# A nanobody against a CENP-V/GFA domain-containing protein

The target was a CENP-V/GFA domain-containing protein from Gammaproteobacteria.

Target sequence: MNRVAQCACKNVEVSVKGDHVRHIACHCDYCQRMSGSVATLCAVYKEEDFLSATGDTTVYELPKWPGAKKYFCSSCGSTVHWVNPVAFPGMHMIAGGCFADPDFPAPDTVTQTKYRQPWCPEFEGADHYEGYSGK

Starting nanobody: QVKLEESGGGLVQAGRSLRLSCAASEHLTSLWTMGWFRQAPGKERESVAVINWEFDATSYADSVKGRFTISRDNAKKTLYLQMNSLKPEDTAVYYCAALRNWFRPDFSWGQGTQVTVSS

Co-folded model of the target and the binder:
């Protein structure tokens, strides 16, 4: 089963195969600023399941993360996908909202809930962590 | 903050092996990623080997692939680095690192253990 994620203007398109390993909603203050929203949604795929990326992206190399790269659309600025070999070795991450599919599975993991705004509804059916993952 | 204590460094002849250990103050399953970094004199700290517990995934620097193996013992709260076929270029202070946050680089570091490889 293939899935397609796109930036807002649809110039950038990413194709993946099969199911994600994890779908994460992180509420930390860094992730809120990164997304400009209540959380960052991160769909984690094995690198072997990342099929293709097309369209014109600009690469932002995260200076405190060796080898980490964030790809955003050169035209509309949407962040679509990224890699981080230290935090997510062997994985390719897709912005969960870029699937724009009401049937895309909900986050299964929610982290840093101590930063969640009180007016933001909680994700149902997920494992919730007040702080770091695994707790 | 998790406390990390490295051991197992020392002076060793090229071609020989060492195993480094890193004792953690808490269960490894409460951490997202752990790894080994190293810093040679006059150089910046570099990633050597990392392991993500959740995905059972690893990554190695190209210079150590096939020679070094990262592993863990959850019951002992200990991370290992098996270093085989050591070269003088592997001489460095080796640091154990742990990370809880998946997106913010809030690393916890050990104090380091010296590895010196003589030719």
């Amino acid at each position: 089963m293939n899935r397609v994620a796109q930036c807002a203007c649809k110039n950038v398109e990413v194709s993946v195969k099969g199911d994600h390993v994890r779908h994460i909603a992180c509420h930390c203050d860094y992730c809120q600023r990164m997304s400009g929203s209540v959380a960052t949604l991160c769909a984690v795929y094995k690198e072997e399941d990342f099929l293709s990326a097309t369209g014109d992206t600009t690469v932002y190399e995260l200076p405190k993360w060796p080898g980490a790269k964030k790809y955003f659309c050169s035209s509309c600025g949407s962040t679509v996908h990224w890699v981080n070999p230290v935090a997510f070795p062997g994985m390719h991450m897709i912005a969960g909202g870029c699937f724009a599919d009401p049937d895309f599975p909900a986050p299964d993991t929610v982290t840093q809930t101590k930063y969640r705004q009180p007016w933001c509804p909680e994700f149902e059916g997920a494992d919730h962590y007040e702080g770091y993952s695994g707790k | 903050q998790v406390k990390l204590e490295e051991s197992g460094g020392g002076l060793v002849q090229a071609g020989r092996s060492l195993r480094l250990s890193c004792a953690a103050s808490e269960h490894l399953t409460s951490l997202w990623t752990m790894g080994w970094f190293r810093q040679a004199p006059g150089k910046e700290r570099e990633s050597v080997a990392v392991i993500n517990w959740e995905f059972d995934a690893t990554s190695y620097a190209d210079s150590v692939k096939g020679r070094f193996t990262i592993s863990r013992d959850n019951a002992k709260k200990t991370l290992y680095l098996q270093m085989n076929s050591l070269k003088p270029e592997d001489t460095a202070v080796y640091y154990c690192a742990a990370l809880r946050n998946w997106f913010r680089p809030d690393f916890s570091w050990g104090q380091g253990t010296q590895v010196t490889v003589s030719s």

Every structure and outcome here came from a model's prediction, and none was measured in an experiment.

## Position 103 in CDR3

Let's begin with F103N, in the nanobody's CDR3, numbering straight along each chain with no antibody scheme. This mutation was predicted to strengthen binding. Phe103 had rested against the target's Ile24, Cys26, Cys31, Cys42 and Phe88. Asn103 gave up that hydrophobic patch, and instead packed against the target's Tyr132 and formed a hydrogen bond with it. An amide can donate and accept hydrogen bonds, which a phenyl ring cannot match, so perhaps a polar group suited this spot. The mutant became the baseline.

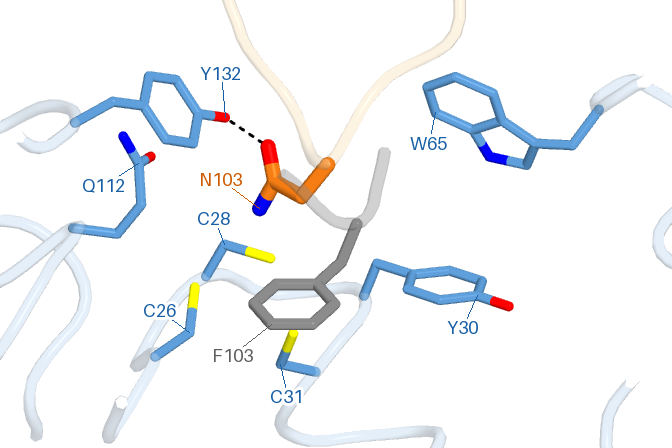
F103N is shown with the old side chain in gray, the new one in orange and target residues in blue, including Cys26, Cys31 and Tyr132. Here and below, any dashes link polar atoms that lie close in one sampled model; only those that persist from model to model count as bonds in the text.

## CDR2 and the target around Pro89 and Met91

Over in CDR2, F55L left predicted binding about the same. Phe55 had covered the target's Val21, Arg22, Phe88 and Met91, while the smaller leucine reached only Phe88 and Met91. Apparently a medium-sized hydrophobic side chain could do the job without an aromatic ring. The baseline kept Phe55.

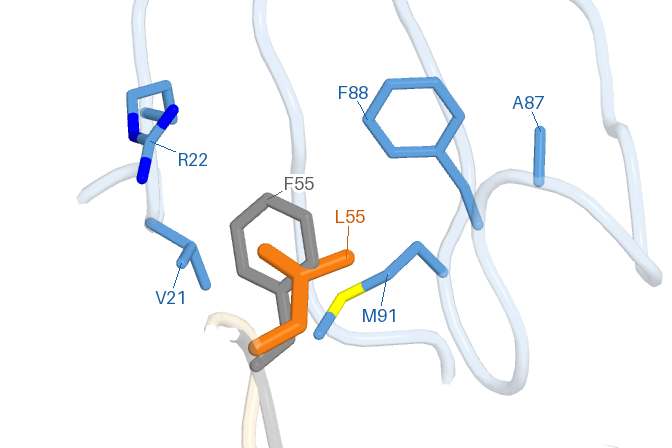
F55L is shown beside the target's Val21, Arg22, Phe88 and Met91.

Two positions along, A57G was predicted to strengthen binding. Ala57 had packed against the target's Pro89, and glycine merely grazed Pro89 and Met91. But look at what happened nearby. The nanobody's Thr58 gained a backbone-to-backbone hydrogen bond with the target's Gly90, and its Thr33 shifted from the target's Val86 onto Ala87 and Pro89. Removing a methyl group may have let the two backbones settle together. Although the nanobody's Arg104 lost its salt bridge to the target's Asp29, Gly57 went into the baseline.

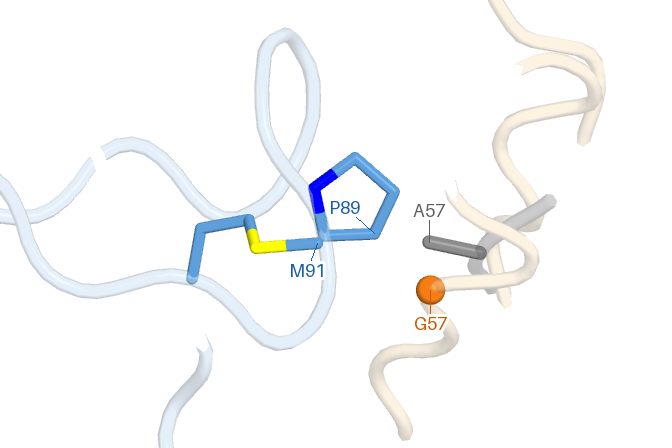
A57G is shown next to the target's Pro89 and Met91.

At that same position, G57D was predicted to weaken binding sharply. The aspartate only brushed the target's Pro89, Gly90 and Met91, none of which offers a positive charge. The nanobody's Thr58 lost its new hydrogen bond, and Thr33 came off the target's Ala87 and Pro89. The Arg104 salt bridge returned and the nanobody's Trp102 reached the target's Tyr132, but these did not compensate. A carboxylate in such close, largely nonpolar quarters probably paid for both its size and its charge. Glycine stayed.

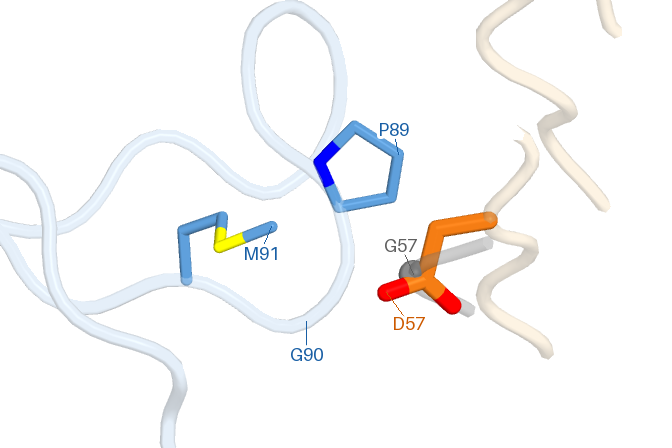
G57D is shown with the target's Pro89, Gly90 and Met91.

With G57M, the prediction was again weaker binding, though less dramatically so. Methionine did pack against the target's Pro89, Gly90 and Met91, and the Thr58 hydrogen bond survived. Yet the nanobody's Thr33 slid from the target's Ala87 and Pro89 back to Val86, and its framework residue Phe37 lost touch with Val86. Alanine, aspartate and methionine had now all fared worse than glycine, which suggested that a side chain here disturbed the seating of its neighbours. The baseline was unchanged.

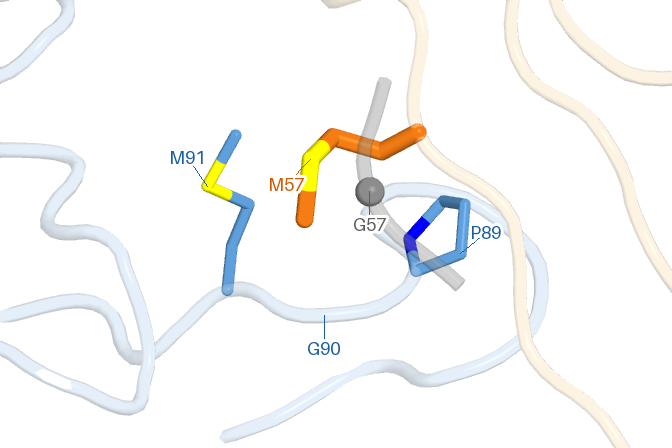
G57M is shown against the target's Pro89, Gly90 and Met91.

## The start of CDR3

Next came L99Y, which was predicted to weaken binding substantially. Leu99 had fitted against the target's Trp65 and Ala87. Tyrosine left both, packing on the target's Val86 and hydrogen bonding to its backbone. Meanwhile, the nanobody's Thr33 lost contact with Ala87, and its Ser59 lost a hydrogen bond to the backbone of the target's Pro85. The longer, rigid side chain seemed to make its own bond at the expense of the surrounding fit. Leucine was retained.

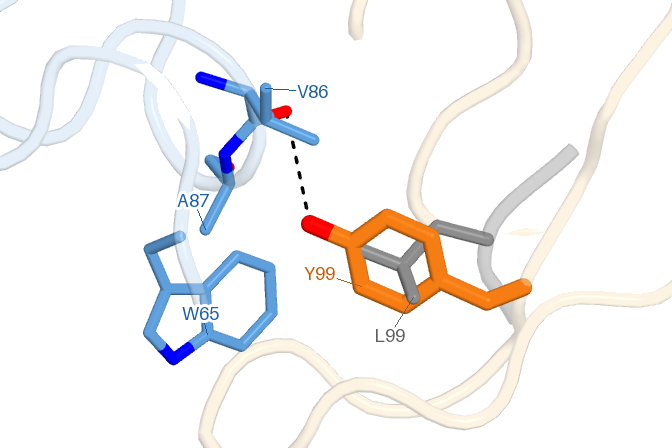
L99Y is shown among the target's Trp65, Val86 and Ala87.

The charge reversal next door, R100E, was also predicted to weaken binding. Arg100 had been in glancing contact with the target's Lys135, so you might have expected a negative charge to be welcome. But Glu100 formed no salt bridge, or any other lasting contact with the target. The contacts did not explain the loss, and the baseline kept its arginine.

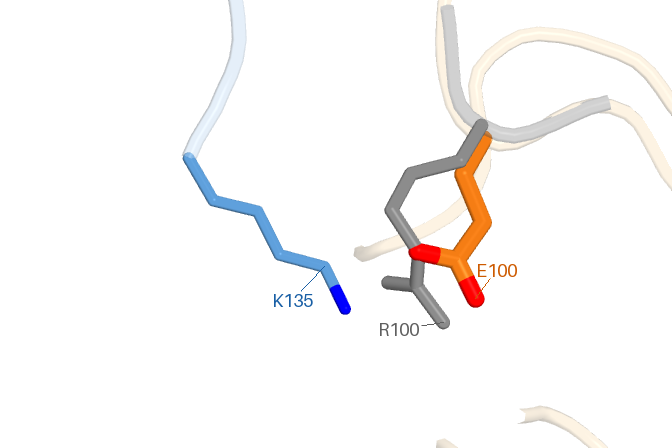
R100E is shown near the target's Lys135.

## The tip of CDR2

The double mutant W53M+F55L was predicted to strengthen binding. Neither tryptophan nor methionine at position 53 made steady contact with the target. At position 55, contact with the target's Val21, Arg22, Phe88 and Met91 shrank to Met91 alone, and the nanobody's Phe37 came away from the target's Val86. Nothing in those contacts accounted for a gain. F55L alone had been neutral, but that was before Gly57 arrived, and W53M was never tried alone, so the credit belonged to the pair. Both mutations entered the baseline.

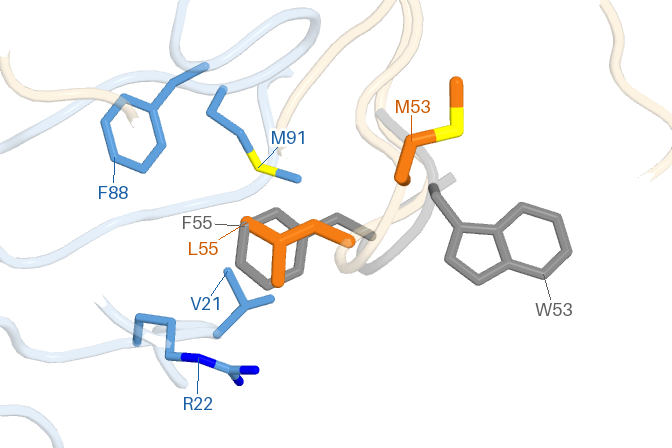
W53M+F55L is shown with the target's Val21, Arg22, Phe88 and Met91.

Between those two positions, E54L was predicted to weaken binding. Glu54 had formed a salt bridge with Arg22, on one of the target's strands. Leucine had no charge to offer and only skimmed the target's Arg22 and Ser133, while the nanobody's Ser59 stopped packing on the target's Pro85. The simplest reading was that the charge pair mattered. Glu54 remained.

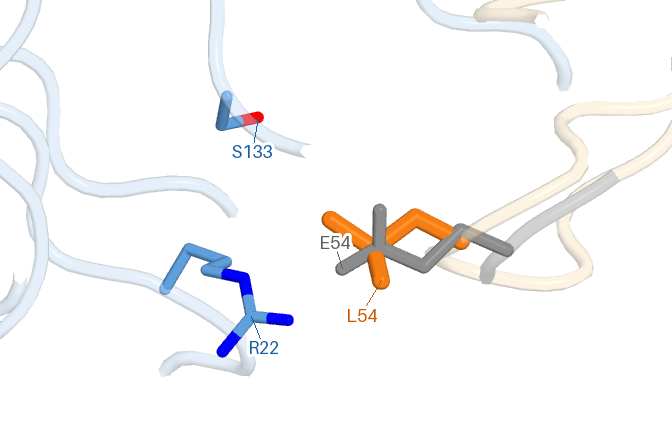
E54L is shown beside the target's Arg22 and Ser133.

## Across the CDRs, from the target's Val86 to Tyr132

W32I+N103K changed CDR1 and CDR3 together, and was predicted to weaken binding by a wide margin. Trp32 had hydrogen bonded to the backbone of the target's Ala87 and packed against Phe88, whereas isoleucine only packed on Ala87. Lys103 left the target's Tyr132 and made just slight contact with Asp29 and Tyr115.

The surroundings rearranged too. The nanobody's Asn52 and Glu54 found new hydrogen bonds, but its Thr33 lost the target's Ala87 and Pro89, and its Val50 lost Val86. This mutant alone could not apportion the damage between its mutations, and neither was kept.

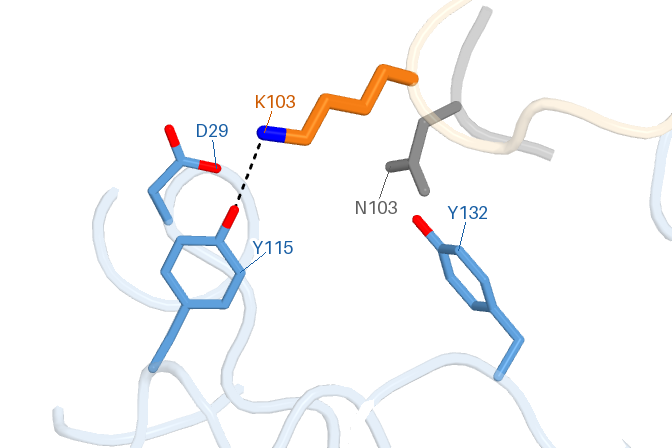
N103K is shown with the target's Asp29, Tyr115 and Tyr132, with the old binder laid onto the new pose.

Back in CDR2, V50F made no appreciable difference to predicted binding. Phenylalanine packed on the target's Val86 and Pro89, just as valine had. The nanobody's Phe37 picked up the target's Pro66, and its Leu55 picked up Val21, without any net benefit. This hydrophobic site appeared to have room for a ring but no need of one, so Val50 stayed.

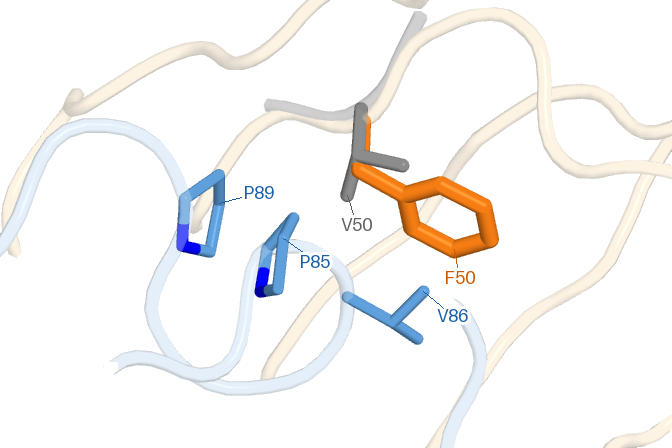
V50F is shown against the target's Pro85, Val86 and Pro89.

For N101D+W102S, in CDR3, predicted binding was likewise about unchanged. Aspartate packed on the target's Tyr132, as Asn101 had. Trp102 had spread across the target's Ile24, Phe88, Thr111 and Ser133, while serine kept only Phe88, and the nanobody's Asn103 lost its hold on Tyr132. That was a lot of packing to surrender at no evident cost. Either the tryptophan contributed less than its footprint suggested, or the aspartate offset its loss. The baseline kept both original residues.

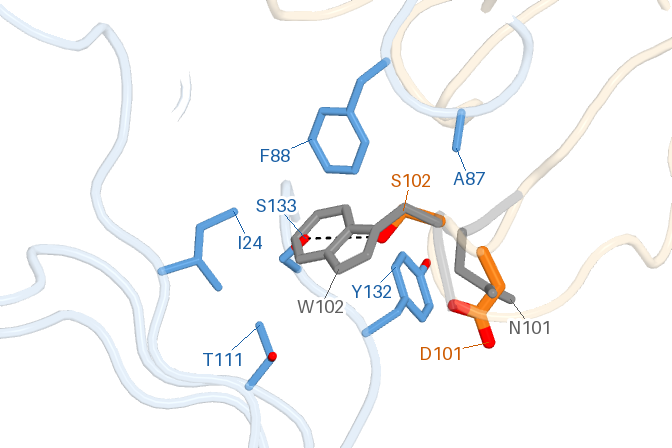
N101D+W102S is shown with the target's Ile24, Phe88, Thr111 and Tyr132.

Returning to the tip of CDR2, L55T was predicted to weaken binding. Threonine still touched the target's Met91, as leucine had, and the nanobody's Arg104 gained contact with the target's Tyr132, so the contacts alone did not explain the result. Threonine is shorter and more polar than either leucine or phenylalanine, though, and may have covered the methionine less well. Leu55 was kept.

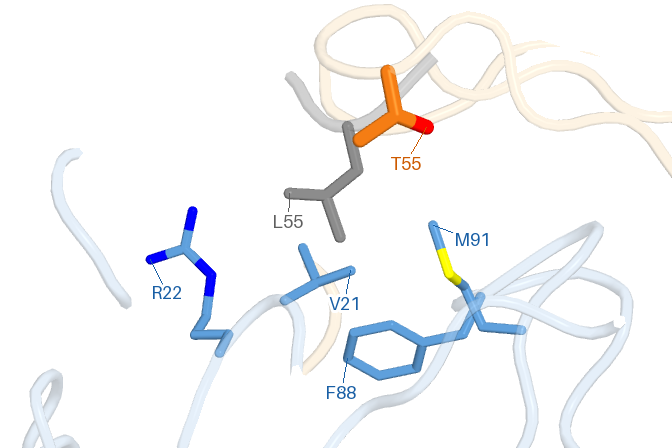
L55T is shown near the target's Val21, Arg22, Phe88 and Met91.

N103Y was predicted neither to strengthen nor to weaken binding noticeably. Where Asn103 had lain against the target's Tyr132, the tyrosine packed on the target's Cys28 and hydrogen bonded to Asp29. So an aromatic ring was acceptable here, and size alone was unlikely to have been the trouble with the original phenylalanine. What asparagine and tyrosine shared was an uncharged group able to form hydrogen bonds. The baseline stayed with asparagine.

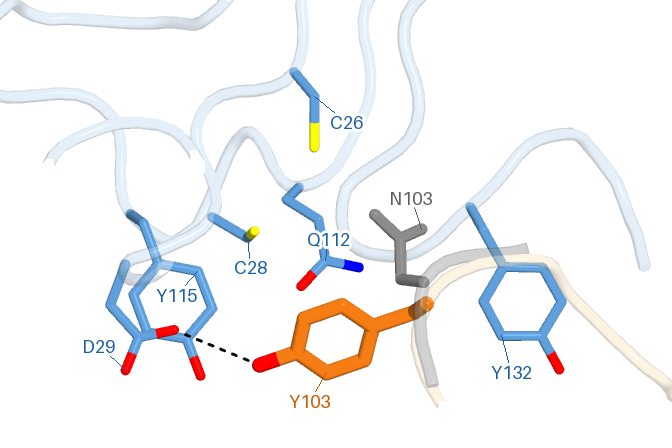
N103Y is shown among the target's Cys28, Asp29 and Tyr132.

Nearby, N101T also left predicted binding where it was. Threonine packed against the target's Tyr132, just as asparagine and aspartate had. The position seemed content with various small polar side chains, and Asn101 remained.

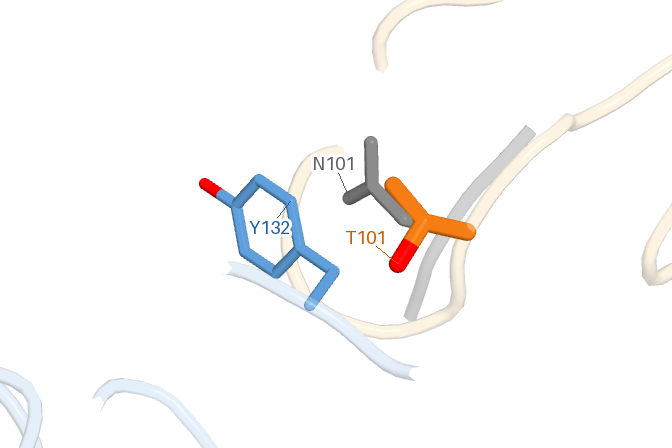
N101T is shown next to the target's Tyr132.

In CDR2, E54G was predicted to weaken binding. The salt bridge to the target's Arg22 disappeared, glycine made no stable contact in its place, and the other contacts held. Leucine and glycine have little in common, yet both did worse than glutamate, which pointed to the missing charge as the cause. The baseline kept Glu54.

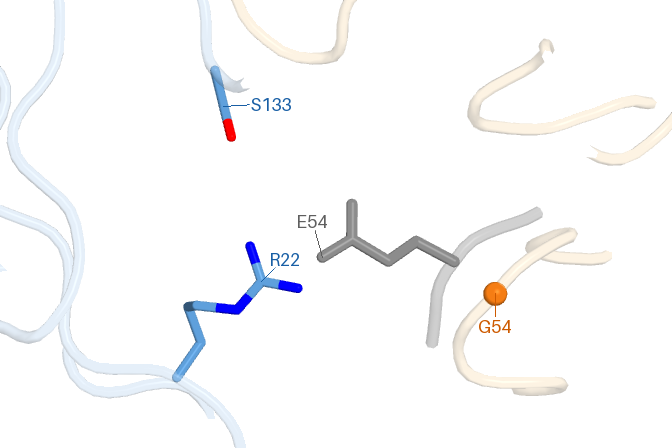
E54G is shown with the target's Arg22 and Ser133.

In CDR1, W32M was predicted to weaken binding severely. Methionine packed on the target's Ala87 and Phe88, but could not reproduce tryptophan's hydrogen bond to the Ala87 backbone. The nanobody's Thr33 took up a hydrogen bond to that backbone while losing its packing on Ala87 and Pro89, and its Ser59 lost the bond to the target's Pro85. Hydrophobic bulk was apparently not enough, and tryptophan stayed.

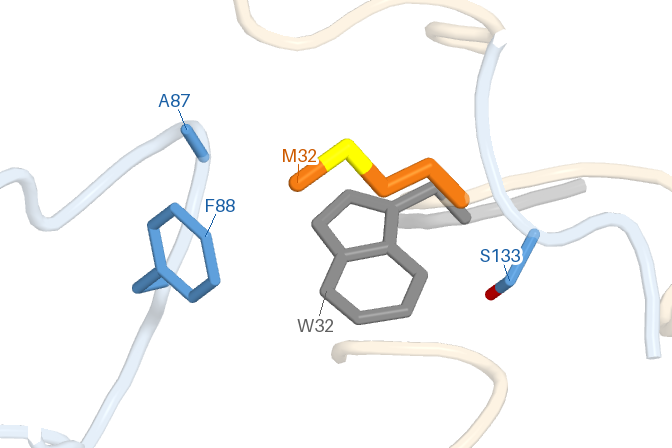
W32M is shown beside the target's Ala87, Phe88 and Ser133.

W32T, too, brought a large predicted weakening of binding. Threonine reached neither the target's Ala87 nor Phe88 and only grazed Ser133, and the nanobody's Thr33 again lost its packing on Ala87. A hydroxyl can donate a hydrogen bond, but this one sat on a very short side chain. Taken with the methionine and isoleucine mutants, the result suggested that the site needed what an indole provides: a broad surface and a well-placed donor together. Trp32 was retained.

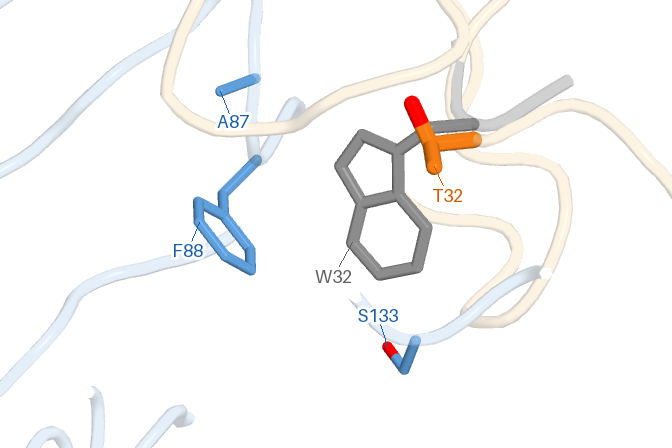
W32T is shown with the target's Ala87, Phe88 and Ser133.

## The whole interface

The best design overall was the baseline carrying W53M+F55L+A57G+F103N. It was predicted to bind far more strongly than the starting nanobody, and its interface was modelled with confidence.

Final nanobody: QVKLEESGGGLVQAGRSLRLSCAASEHLTSLWTMGWFRQAPGKERESVAVINMELDGTSYADSVKGRFTISRDNAKKTLYLQMNSLKPEDTAVYYCAALRNWNRPDFSWGQGTQVTVSS

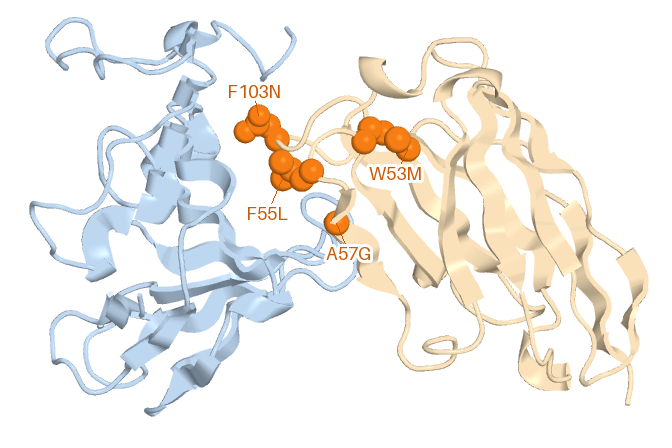
The whole final complex is shown with the target in pale blue, the nanobody in pale orange and the side chains that differ from the start as orange spheres.

So what did this target want from a binder? Above all, the predictions favored a close fit around its loop from Pro85 to Gly90. The nanobody's Trp32 packed on Phe88 and bonded to the Ala87 backbone, while its Leu99 sat against Trp65 and Ala87. Glycine at position 57 appeared to let the nanobody's Thr33 and Thr58 settle onto that loop, with Ser59 bonded to its Pro85 end. Beside the loop, the predictions favored glutamate at 54 opposite the target's Arg22, and a sizeable hydrophobic side chain at 55 against Met91, with Met53 and Leu55 preferred as a pair.

Elsewhere the nanobody had more freedom. Position 103 did best with an uncharged hydrogen-bonding side chain, asparagine or tyrosine. Position 50 accepted valine or phenylalanine, position 101 accepted small polar residues, and even Trp102 could be replaced alongside N101D.

The predictions argued against replacing Trp32, adding a side chain at 57, putting tyrosine at 99, removing the charge at 54, shrinking 55 to threonine or reversing the charge at 100. They favored judging each mutation by its neighbours as well as by its own contacts, since every mutant with a large predicted loss of binding had also pulled the nanobody's Thr33 out of its packing against the target's Ala87.